# Learning a Binding Surface One Change at a Time: Mini-ribonuclease 3

The target is Mini-ribonuclease 3 from Abyssicoccus albus.

Target sequence: MNEYNILTLAFMGDSVYDLYVRHHVIKSLKAKPNALQREATIYVSAKSQSKTAQYLIDSNFLNEDELDIFKRGKNAKIHSKAKNASVMDYRMSTGFEAVLGSLYMSHQIERLEQIVIHSIEYVEQEVK

Starting binder sequence: MKSYSDKDIDKLVSLVIDGGDDDDKLIEYAKKVLKKVKKEDLDEFMYEFVNKLYEVVIERGIDKEEVKKKLALVLAIHYEEVKKKEAQ

A model of the two together, with the target as the first chain:
Amino acid sequence: MNEYNILTLAFMGDSVYDLYVRHHVIKSLKAKPNALQREATIYVSAKSQSKTAQYLIDSNFLNEDELDIFKRGKNAKIHSKAKNASVMDYRMSTGFEAVLGSLYMSHQIERLEQIVIHSIEYVEQEVK
Amino acid sequence: MKSYSDKDIDKLVSLVIDGGDDDDKLIEYAKKVLKKVKKEDLDEFMYEFVNKLYEVVIERGIDKEEVKKKLALVLAIHYEEVKKKEAQ
């Protein structure tokens, strides 16, 4: 019986996404150490993750199991709020992070990377 | 029987929370403890570690941004150890 707390999964997914984004920013955008946090924030902020999650849902990129996990994360009880983010942005970002954490813990690394890559591409398209 | 104890988890949590700027101690201990943990216990160890870490972060009002970077280091080490043990 694998009963993982959804907020624990979201906490894990937050760090997983941050790792992939930082790798992307260094490797593909050649960000120097002193710009790394600023560049990463474009992708990892609650506001950015909220828009990304909405896009993934609207484009039917998430499968049925992933959408269920997203909804559980979005609807979970929240103890803190990210700075400069609405309650809804924080809830949406928690759902997004829960999906990533769940895929990590279920060893679905290829699917995890697929979602991350698509998310990064979406963000870059919007920032232009 | 689990191949790890609550003390193993508590020490890793304390290194993330109270380890300061010295990531070398965190990295060294994470490598040591995850190498000790048997393949079948790695996922449970990681989940219990992250769950305990999250509880402490909420309880003490700790800045999630500082914890996020250190957690990512531990996750990277965990991923490498999973791959190593799967190859055996």

Every structure and every outcome below is computed by a prediction model; none has been tested at the bench.

## Round 1: V50H and K64L

Val50, on the binder's helix 3, packs against the target's Thr8, Phe11 and Met12. Lys64, on helix 4, lies against target Phe11 and hydrogen-bonds to target Tyr90. The changes put histidine at 50 and leucine at 64. True or false: together they would cost the binder some of its binding to the target?

Prediction: True, and the expected loss is large. The model finds no placement it trusts for this variant, so there are no new contacts to read. Polar histidine may suit the greasy Phe11 and Met12 poorly, but the pair can't be separated. The starting design remains the current lead.

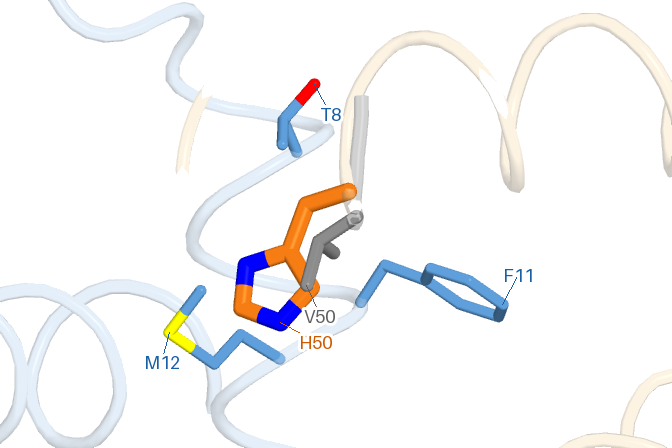
V50H on the binder, laid onto the earlier design's pose, with the old side chain gray, the new one orange and target residues Thr8, Phe11 and Met12 blue. Here and below, any dashes link polar atoms that lie close in one sampled model; the text counts only contacts that most of the models share.

## Round 2: E65L and L75Y

Both positions are on helix 4. Glu65 has no lasting contact with the target. Leu75 packs on target Met12 and Tyr104, and its backbone hydrogen-bonds to Tyr104. Pick the right word for the predicted binding of the variant with E65L and L75Y: stronger or weaker?

Prediction: Weaker, by a wide margin. Again the model can't settle the complex, so the contacts explain nothing directly. Tyrosine is bulkier than leucine and may crowd position 75, though E65L could share the blame. The current lead is unchanged.

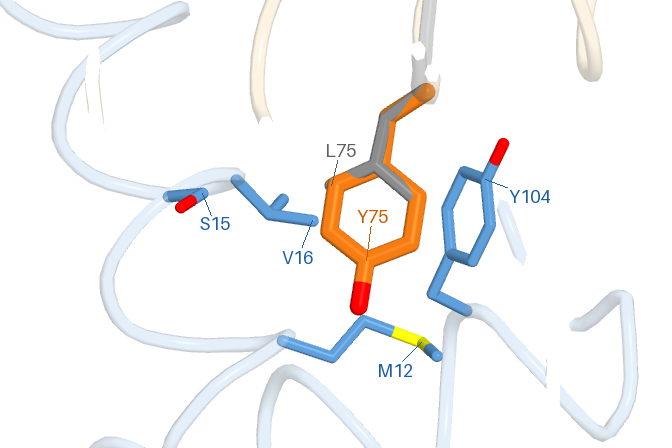
L75Y on the binder, laid onto the earlier design's pose, near target residues Met12, Ser15, Val16 and Tyr104.

## Round 3: D43L, V67T and L71H

Asp43, on helix 3, hydrogen-bonds to target His107 and packs on it and on Met105. On helix 4, Val67 packs on target Phe11, while Leu71 packs on Phe11 and Ser15. Classify the variant carrying all three changes as affinity-enhancing, affinity-reducing or neutral toward the target.

Prediction: Affinity-reducing, by a plain step. Leu43 still packs on His107 and Met105, and adds Tyr104, but the hydrogen bond is gone. Thr67 hardly reaches Phe11. His71 keeps its predecessor's contacts and gains a hydrogen bond to Ser15, yet neighboring Lys68 loses its Ser15 contacts and its packing on Asp14. Losing nonpolar surface at 67 may contribute, but no single change can be blamed. The lead stays put.

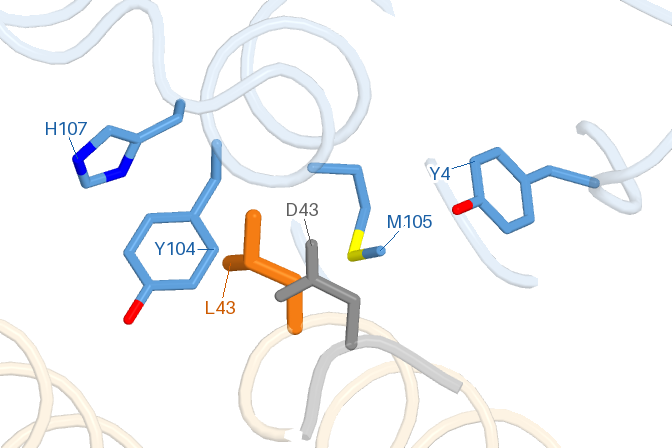
D43L on the binder, with target residues Tyr4, Tyr104, Met105 and His107.

## Round 4: D43I, L71F and L75E

The same Asp43 and Leu71 are altered again, this time to isoleucine and phenylalanine. Leu75, which packs on target Met12 and Tyr104, becomes glutamate. Does this trio strengthen how the binder is predicted to hold onto the target?

Prediction: No, binding gets much weaker. No reliable arrangement of the complex emerges. A charged glutamate is probably a poor replacement for leucine beside Met12, but the other two changes may also do harm. The lead is still the starting design.

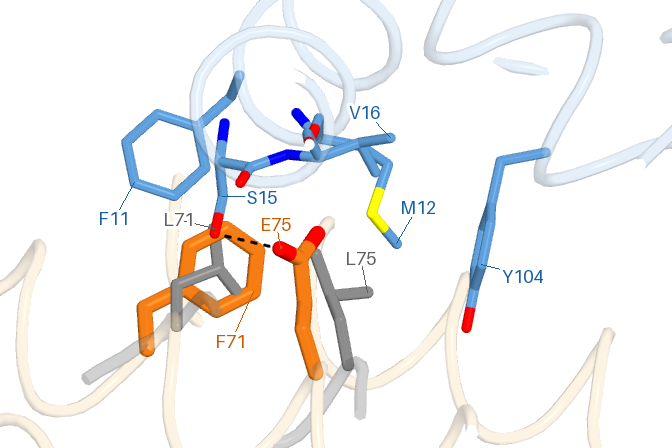
L71F and L75E on the binder, with target residues Phe11, Met12, Ser15, Val16 and Tyr104.

## Round 5: I58Y and K68F

Ile58, on helix 3, packs on target His79. Lys68, on helix 4, forms a salt bridge with target Asp14, packs on Asp14, Ser15 and Asp18, and hydrogen-bonds to Ser15 through its backbone. Do I58Y and K68F bring about stronger binding than that of the current lead?

Prediction: No, binding weakens greatly. Tyr58 makes no lasting contact. Phe68 packs on Phe11, Asp14, Ser15 and Asp18, but phenylalanine has no charge to offer the two aspartates, a likely part of the problem. Lys64 picks up a salt bridge with Asp14, while binder residues 50, 64 and 67 all lose their packing on Phe11. The lead is kept.

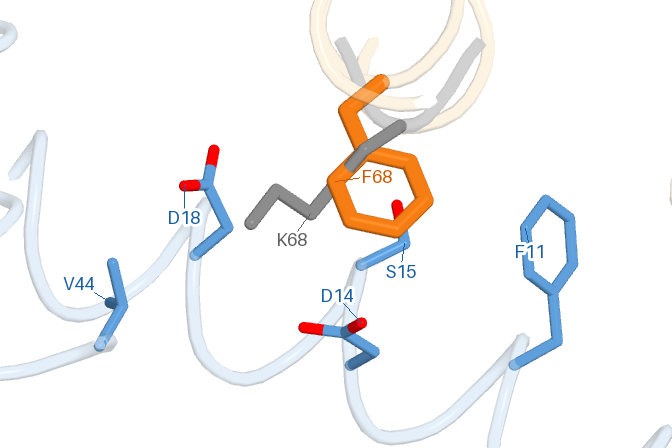
K68F on the binder, with target residues Phe11, Asp14, Ser15, Asp18 and Val44.

## Round 6: L53F and A72Y

Leu53, on helix 3, packs on target Phe11. Ala72, on helix 4, packs on target Ser15. Both take on larger aromatic side chains. Is the variant with L53F and A72Y a poorer binder of the target than the current lead?

Prediction: Yes, a far poorer binder. The model offers no dependable pose. Added bulk at two contact positions may be more than the interface can absorb, though which one matters more is unknown. The lead does not move.

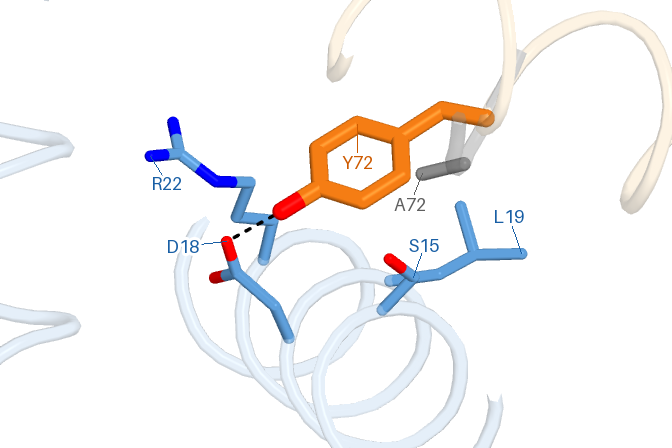
A72Y on the binder, with target residues Ser15, Asp18, Leu19 and Arg22.

## Round 7: I58L and L71S

Ile58 packs on target His79, and Leu71 on target Phe11 and Ser15. True or false: changing them to leucine and serine would cost the binder some of its binding to the target?

Prediction: True, binding is plainly reduced. Leu58 no longer holds His79. Ser71 hydrogen-bonds to Ser15 but gives up Phe11, and Val67 loses Phe11 too. New contacts appear elsewhere, including a salt bridge from Lys64 to Asp14, without rescuing the prediction. Small, polar serine probably can't replace leucine's greasy surface, although I58L is mixed into the result. The lead holds.

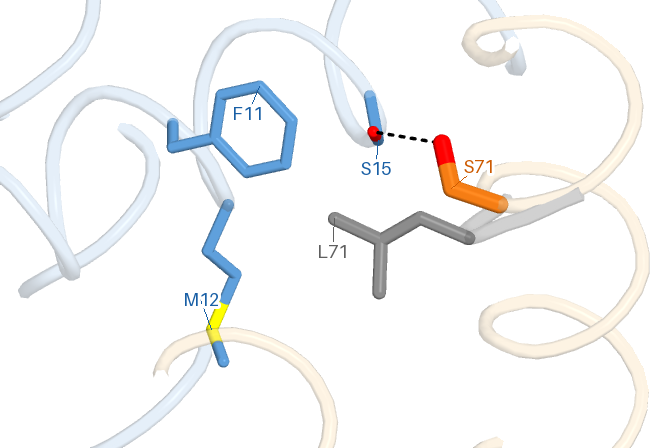
L71S on the binder, with target residues Phe11, Met12 and Ser15.

## Round 8: L53F, A72R and H78F

Leu53 packs on target Phe11 and Ala72 on target Ser15. His78, further along helix 4, packs on target Tyr104 and hydrogen-bonds to it. Pick the right word for the predicted binding of the variant with L53F, A72R and H78F: stronger or weaker?

Prediction: Weaker, by a large margin. No trustworthy pose is available. Phenylalanine at 78 can't make a side-chain hydrogen bond, and arginine is much larger than alanine, but the three effects remain tangled. The current lead carries on.

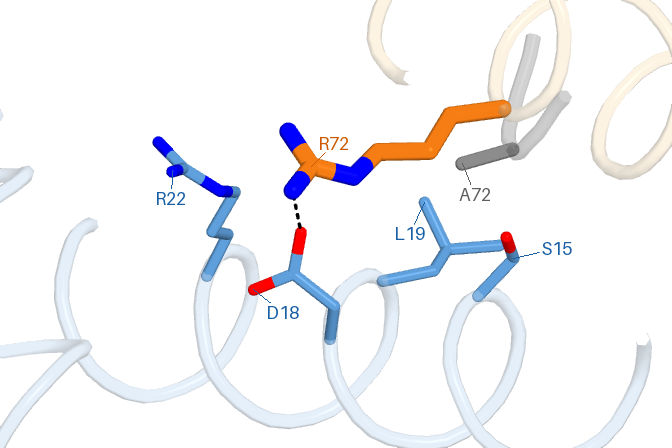
A72R on the binder, with target residues Ser15, Asp18, Leu19 and Arg22.

## Round 9: Y47F

Tyr47, on helix 3, packs on target Tyr4 and Thr8, and its side chain hydrogen-bonds to the backbone of target Asn5. Phenylalanine keeps the ring and removes only the hydroxyl. Classify the Y47F variant as affinity-enhancing, affinity-reducing or neutral toward the target.

Prediction: Affinity-reducing, to a plain degree. Phe47 still packs on Tyr4 and Thr8, and on Asn5 as well, but the hydrogen bond disappears. With nothing else changed, that lost bond is the likely reason. Tyr47 stays in the lead.

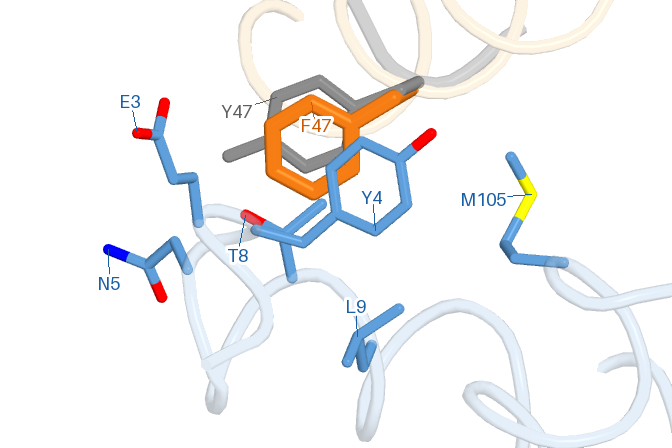
Y47F on the binder, with target residues Glu3, Tyr4, Asn5, Thr8, Leu9 and Met105.

## Round 10: L53K

Here Leu53, which packs on target Phe11, changes alone. Does L53K strengthen how the binder is predicted to hold onto the target?

Prediction: No, binding gets much weaker. Lys53 has no lasting contact, and the disturbance spreads: Tyr54 loses target Leu7, Val67 loses Phe11, and Lys68 loses its backbone hydrogen bond to Ser15. A charged side chain is likely a poor match for a nonpolar aromatic ring. The lead keeps Leu53.

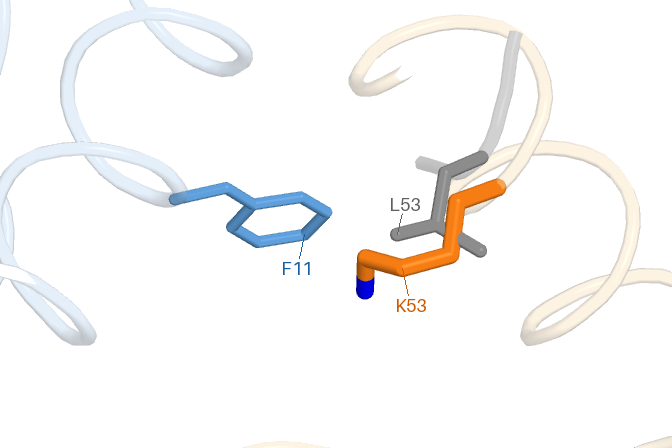
L53K on the binder, with target residue Phe11.

## Round 11: Y47F, L71R and L75F

Y47F returns with company. Leu71 packs on target Phe11 and Ser15; Leu75 packs on target Met12 and Tyr104 and hydrogen-bonds to Tyr104 through its backbone. Does this combination bring about stronger binding than that of the current lead?

Prediction: No, binding weakens greatly. Arg71 looks busy, with a salt bridge to Asp14, hydrogen bonds to Ser15 and the backbone of Phe11, and packing on all three. Phe75, however, loses Tyr104, and Phe47 again lacks its hydrogen bond to Asn5. New polar contacts evidently don't offset the losses in this model, though the shares are unknown. The lead remains.

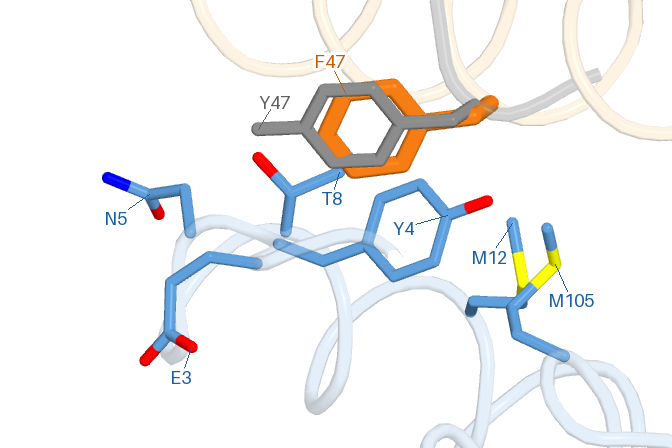
Y47F on the binder, with target residues Glu3, Tyr4, Asn5, Thr8, Met12 and Met105.

## Round 12: K64E

Lys64 packs on target Phe11 and hydrogen-bonds to target Tyr90. The change reverses its charge. Is the K64E variant a poorer binder of the target than the current lead?

Prediction: No, an equivalent binder. Glu64 loses both contacts and sits near Asp14, which is also negative, while Val50 loses Phe11. Those contacts would suggest a penalty, so they don't explain the near tie. With no gain shown, the lead keeps Lys64.

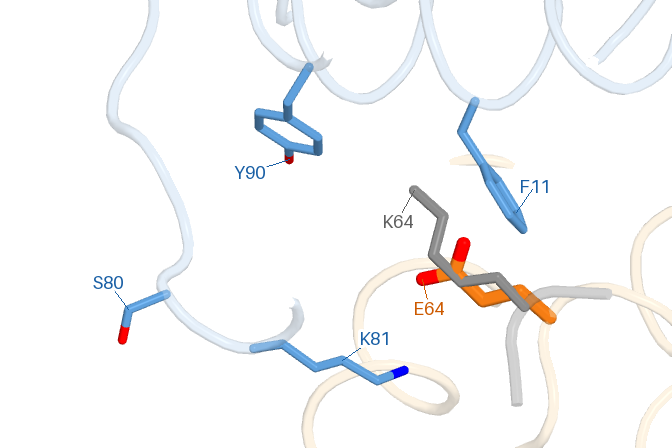
K64E on the binder, with target residues Phe11, Ser80, Lys81 and Tyr90.

## Round 13: K68S

Lys68 is now changed alone. It has a salt bridge to target Asp14, packing on Asp14, Ser15 and Asp18, and a backbone hydrogen bond to Ser15. True or false: K68S would cost the binder some of its binding to the target?

Prediction: True, binding is plainly reduced. Only the backbone hydrogen bond to Ser15 survives. Serine is short and uncharged, so losing the attraction to Asp14 is the probable cause. The lead keeps Lys68.

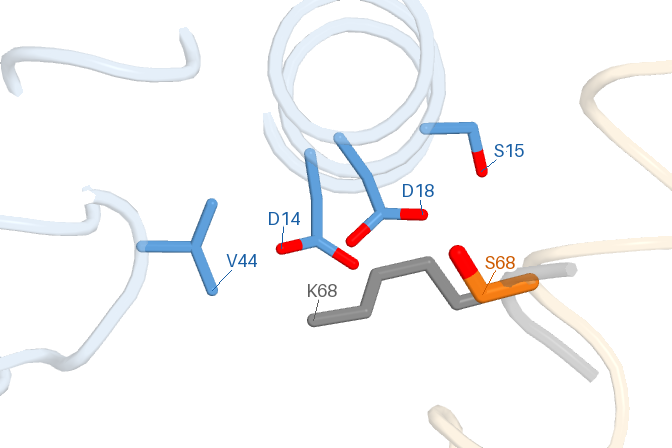
K68S on the binder, with target residues Asp14, Ser15, Asp18 and Val44.

## Round 14: I27T and Y54L

Ile27, on helix 2, has no lasting contact with the target. Tyr54, on helix 3, packs on target Leu7 and Phe11. Pick the right word for the predicted binding of the variant with I27T and Y54L: stronger or weaker?

Prediction: Stronger, by a plain step. Thr27 still touches nothing on the target, and Leu54 keeps both Leu7 and Phe11. Tyr47 adds packing on Asn5, while Leu75 loses Met12. Leucine suits these nonpolar neighbors, but the contacts barely account for the gain, and either change may be responsible. Both join the current lead.

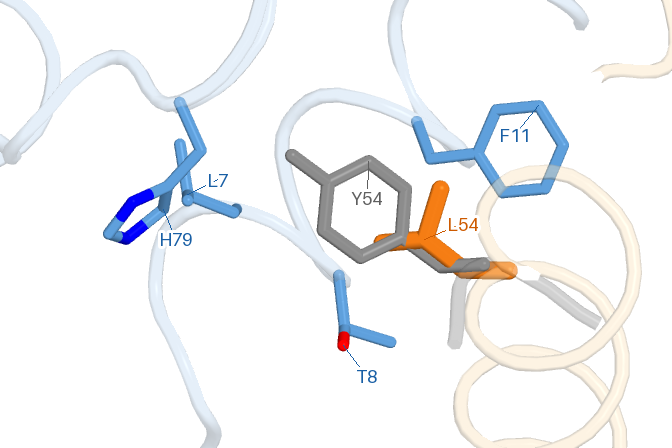
Y54L on the binder, with target residues Leu7, Thr8, Phe11 and His79.

## Round 15: N51T and K68Y

Asn51, on helix 3, hydrogen-bonds to target Thr8. In the new lead, Lys68 forms salt bridges with both target Asp14 and Asp18 and packs on them. Classify the variant with N51T and K68Y as affinity-enhancing, affinity-reducing or neutral toward the target.

Prediction: Affinity-reducing, by a large margin. Thr51 keeps the hydrogen bond to Thr8. Tyr68 packs on Phe11 and Asp14, hydrogen-bonds to Asp14, and reaches Ser15 through its backbone, but has no positive charge for the aspartates. That is a likely contributor, not an isolated one. The lead is unchanged.

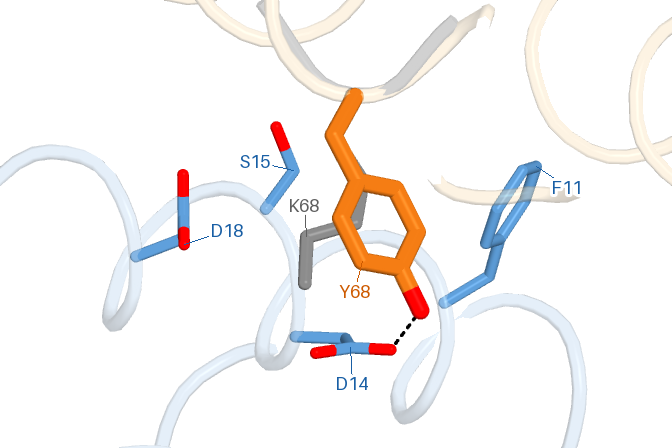
K68Y on the binder, with target residues Phe11, Asp14, Ser15 and Asp18.

## Round 16: E44D, K69Q and H78W

Glu44, on helix 3, and Lys69, on helix 4, have no lasting target contact. His78 packs on target Tyr104 and hydrogen-bonds to it. Does this trio strengthen how the binder is predicted to hold onto the target?

Prediction: Yes, it plainly strengthens binding. Trp78 packs on Tyr104, Met105 and His107. Asp44 and Gln69 make only faint contacts, with Tyr4 and with Asp18 and Arg22. Met46 gains Met105 and Leu75 regains Met12, while Lys68 loses its salt bridge to Asp18 and Tyr79 a backbone hydrogen bond to Tyr104. Tryptophan's large aromatic surface is a plausible source of the gain, but the trio was not split. All three changes enter the lead.

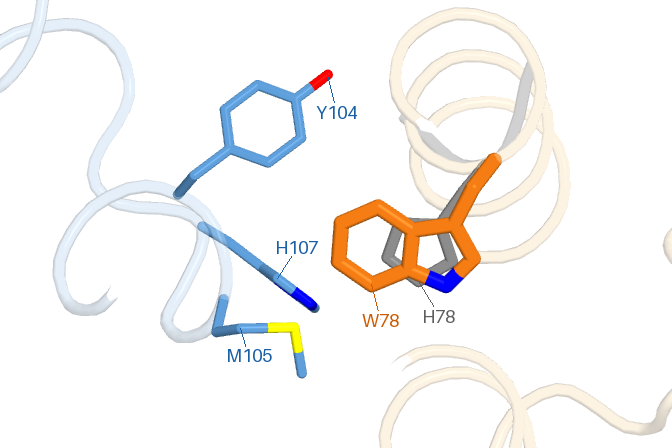
H78W on the binder, with target residues Tyr104, Met105 and His107.

## Round 17: L53W and K64F

Leu53 and Lys64 both pack on target Phe11 in the current lead. Do L53W and K64F bring about stronger binding than that lead?

Prediction: No, binding weakens greatly. The model gives no pose worth interpreting. Two bulky rings aimed at one phenylalanine may be too much, but this is a guess from size alone. The lead keeps Leu53 and Lys64.

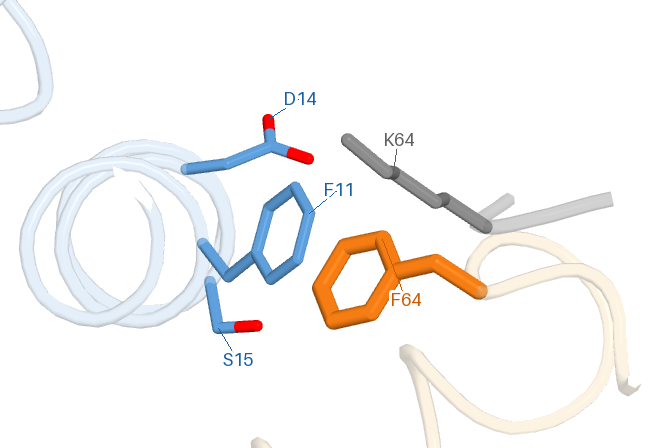
K64F on the binder, with target residues Phe11, Asp14 and Ser15.

## Round 18: Y47K

Tyr47 packs on target Tyr4, Asn5 and Thr8, and its side chain hydrogen-bonds to the backbone of Asn5. Is the Y47K variant a poorer binder of the target than the current lead?

Prediction: Yes, a far poorer binder. Lys47 packs only on Met105; every earlier contact is gone. Lysine lacks the aromatic ring, which probably matters here along with the lost hydrogen bond. Tyr47 stays.

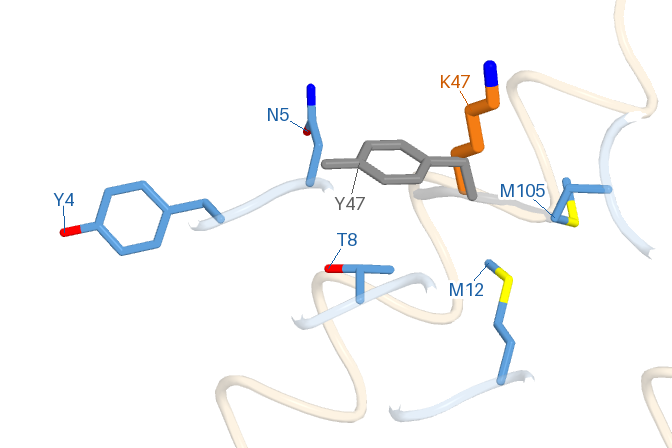
Y47K on the binder, with target residues Tyr4, Asn5, Thr8, Met12 and Met105.

## Round 19: V50A

Val50 packs on target Thr8, Phe11 and Met12. Alanine trims it to a smaller nonpolar side chain. True or false: V50A would cost the binder some of its binding to the target?

Prediction: False; it plainly gains binding. Ala50 packs only on Met12, so the contact list does not explain the improvement. Less bulk may ease a tight fit, but that is an inference. V50A joins the lead.

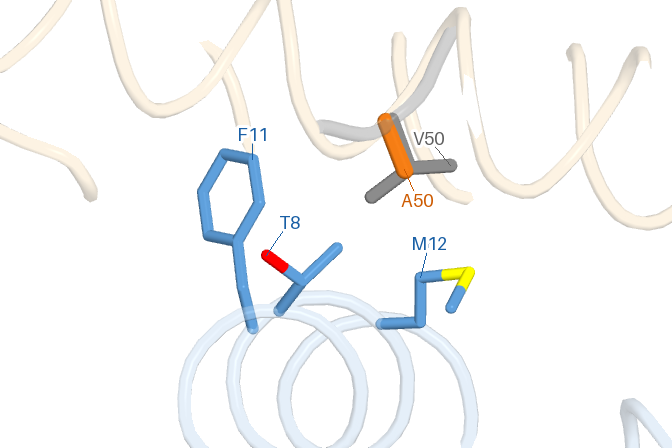
V50A on the binder, with target residues Thr8, Phe11 and Met12.

## The best design

The best design overall carries I27T, E44D, V50A, Y54L, K69Q and H78W, and its binding is predicted to be far stronger than the starting design's.

Final binder sequence: MKSYSDKDIDKLVSLVIDGGDDDDKLTEYAKKVLKKVKKEDLDDFMYEFANKLLEVVIERGIDKEEVKQKLALVLAIWYEEVKKKEAQ

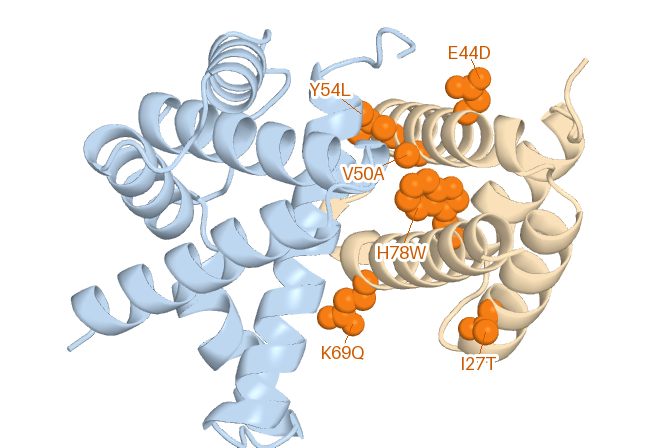
The whole final complex, with the target pale blue, the binder pale orange, and side chains that differ from the start shown as orange spheres.

## What this target wants from a binder

The predictions favor a nonpolar core around target Phe11. Leu53 is its clearest anchor: lysine there is costly on its own, and the groups containing phenylalanine or tryptophan also fail. Leu71 and Leu75 look worth keeping, since every group that alters either one is predicted to bind less well, though none isolates them. Leu54 works in the final design, with its share of the gain unproven.

At 47, the predictions favor tyrosine, which offers both a ring and a hydrogen bond to Asn5. Phenylalanine alone costs something; lysine alone costs far more. At 68, they favor a positive charge facing Asp14: serine alone weakens binding, and the groups with phenylalanine or tyrosine do worse still.

Near Tyr104, Met105 and His107, a broad aromatic such as Trp78 appears welcome, with the caution that it arrived alongside two other changes and that a group containing phenylalanine at 78 failed. Position 50 favors small, nonpolar alanine. Position 64 tolerates glutamate, so its native contacts seem dispensable, although groups with leucine or phenylalanine there fail.

What to avoid, then, is charge against Phe11 at position 53, loss of the positive charge at 68, and, more tentatively, extra bulk at 53 and 72. A longer list of contacts is no guarantee either: Arg71 came with many in a variant predicted to be much weaker, while Ala50 gave some up in one predicted to be stronger.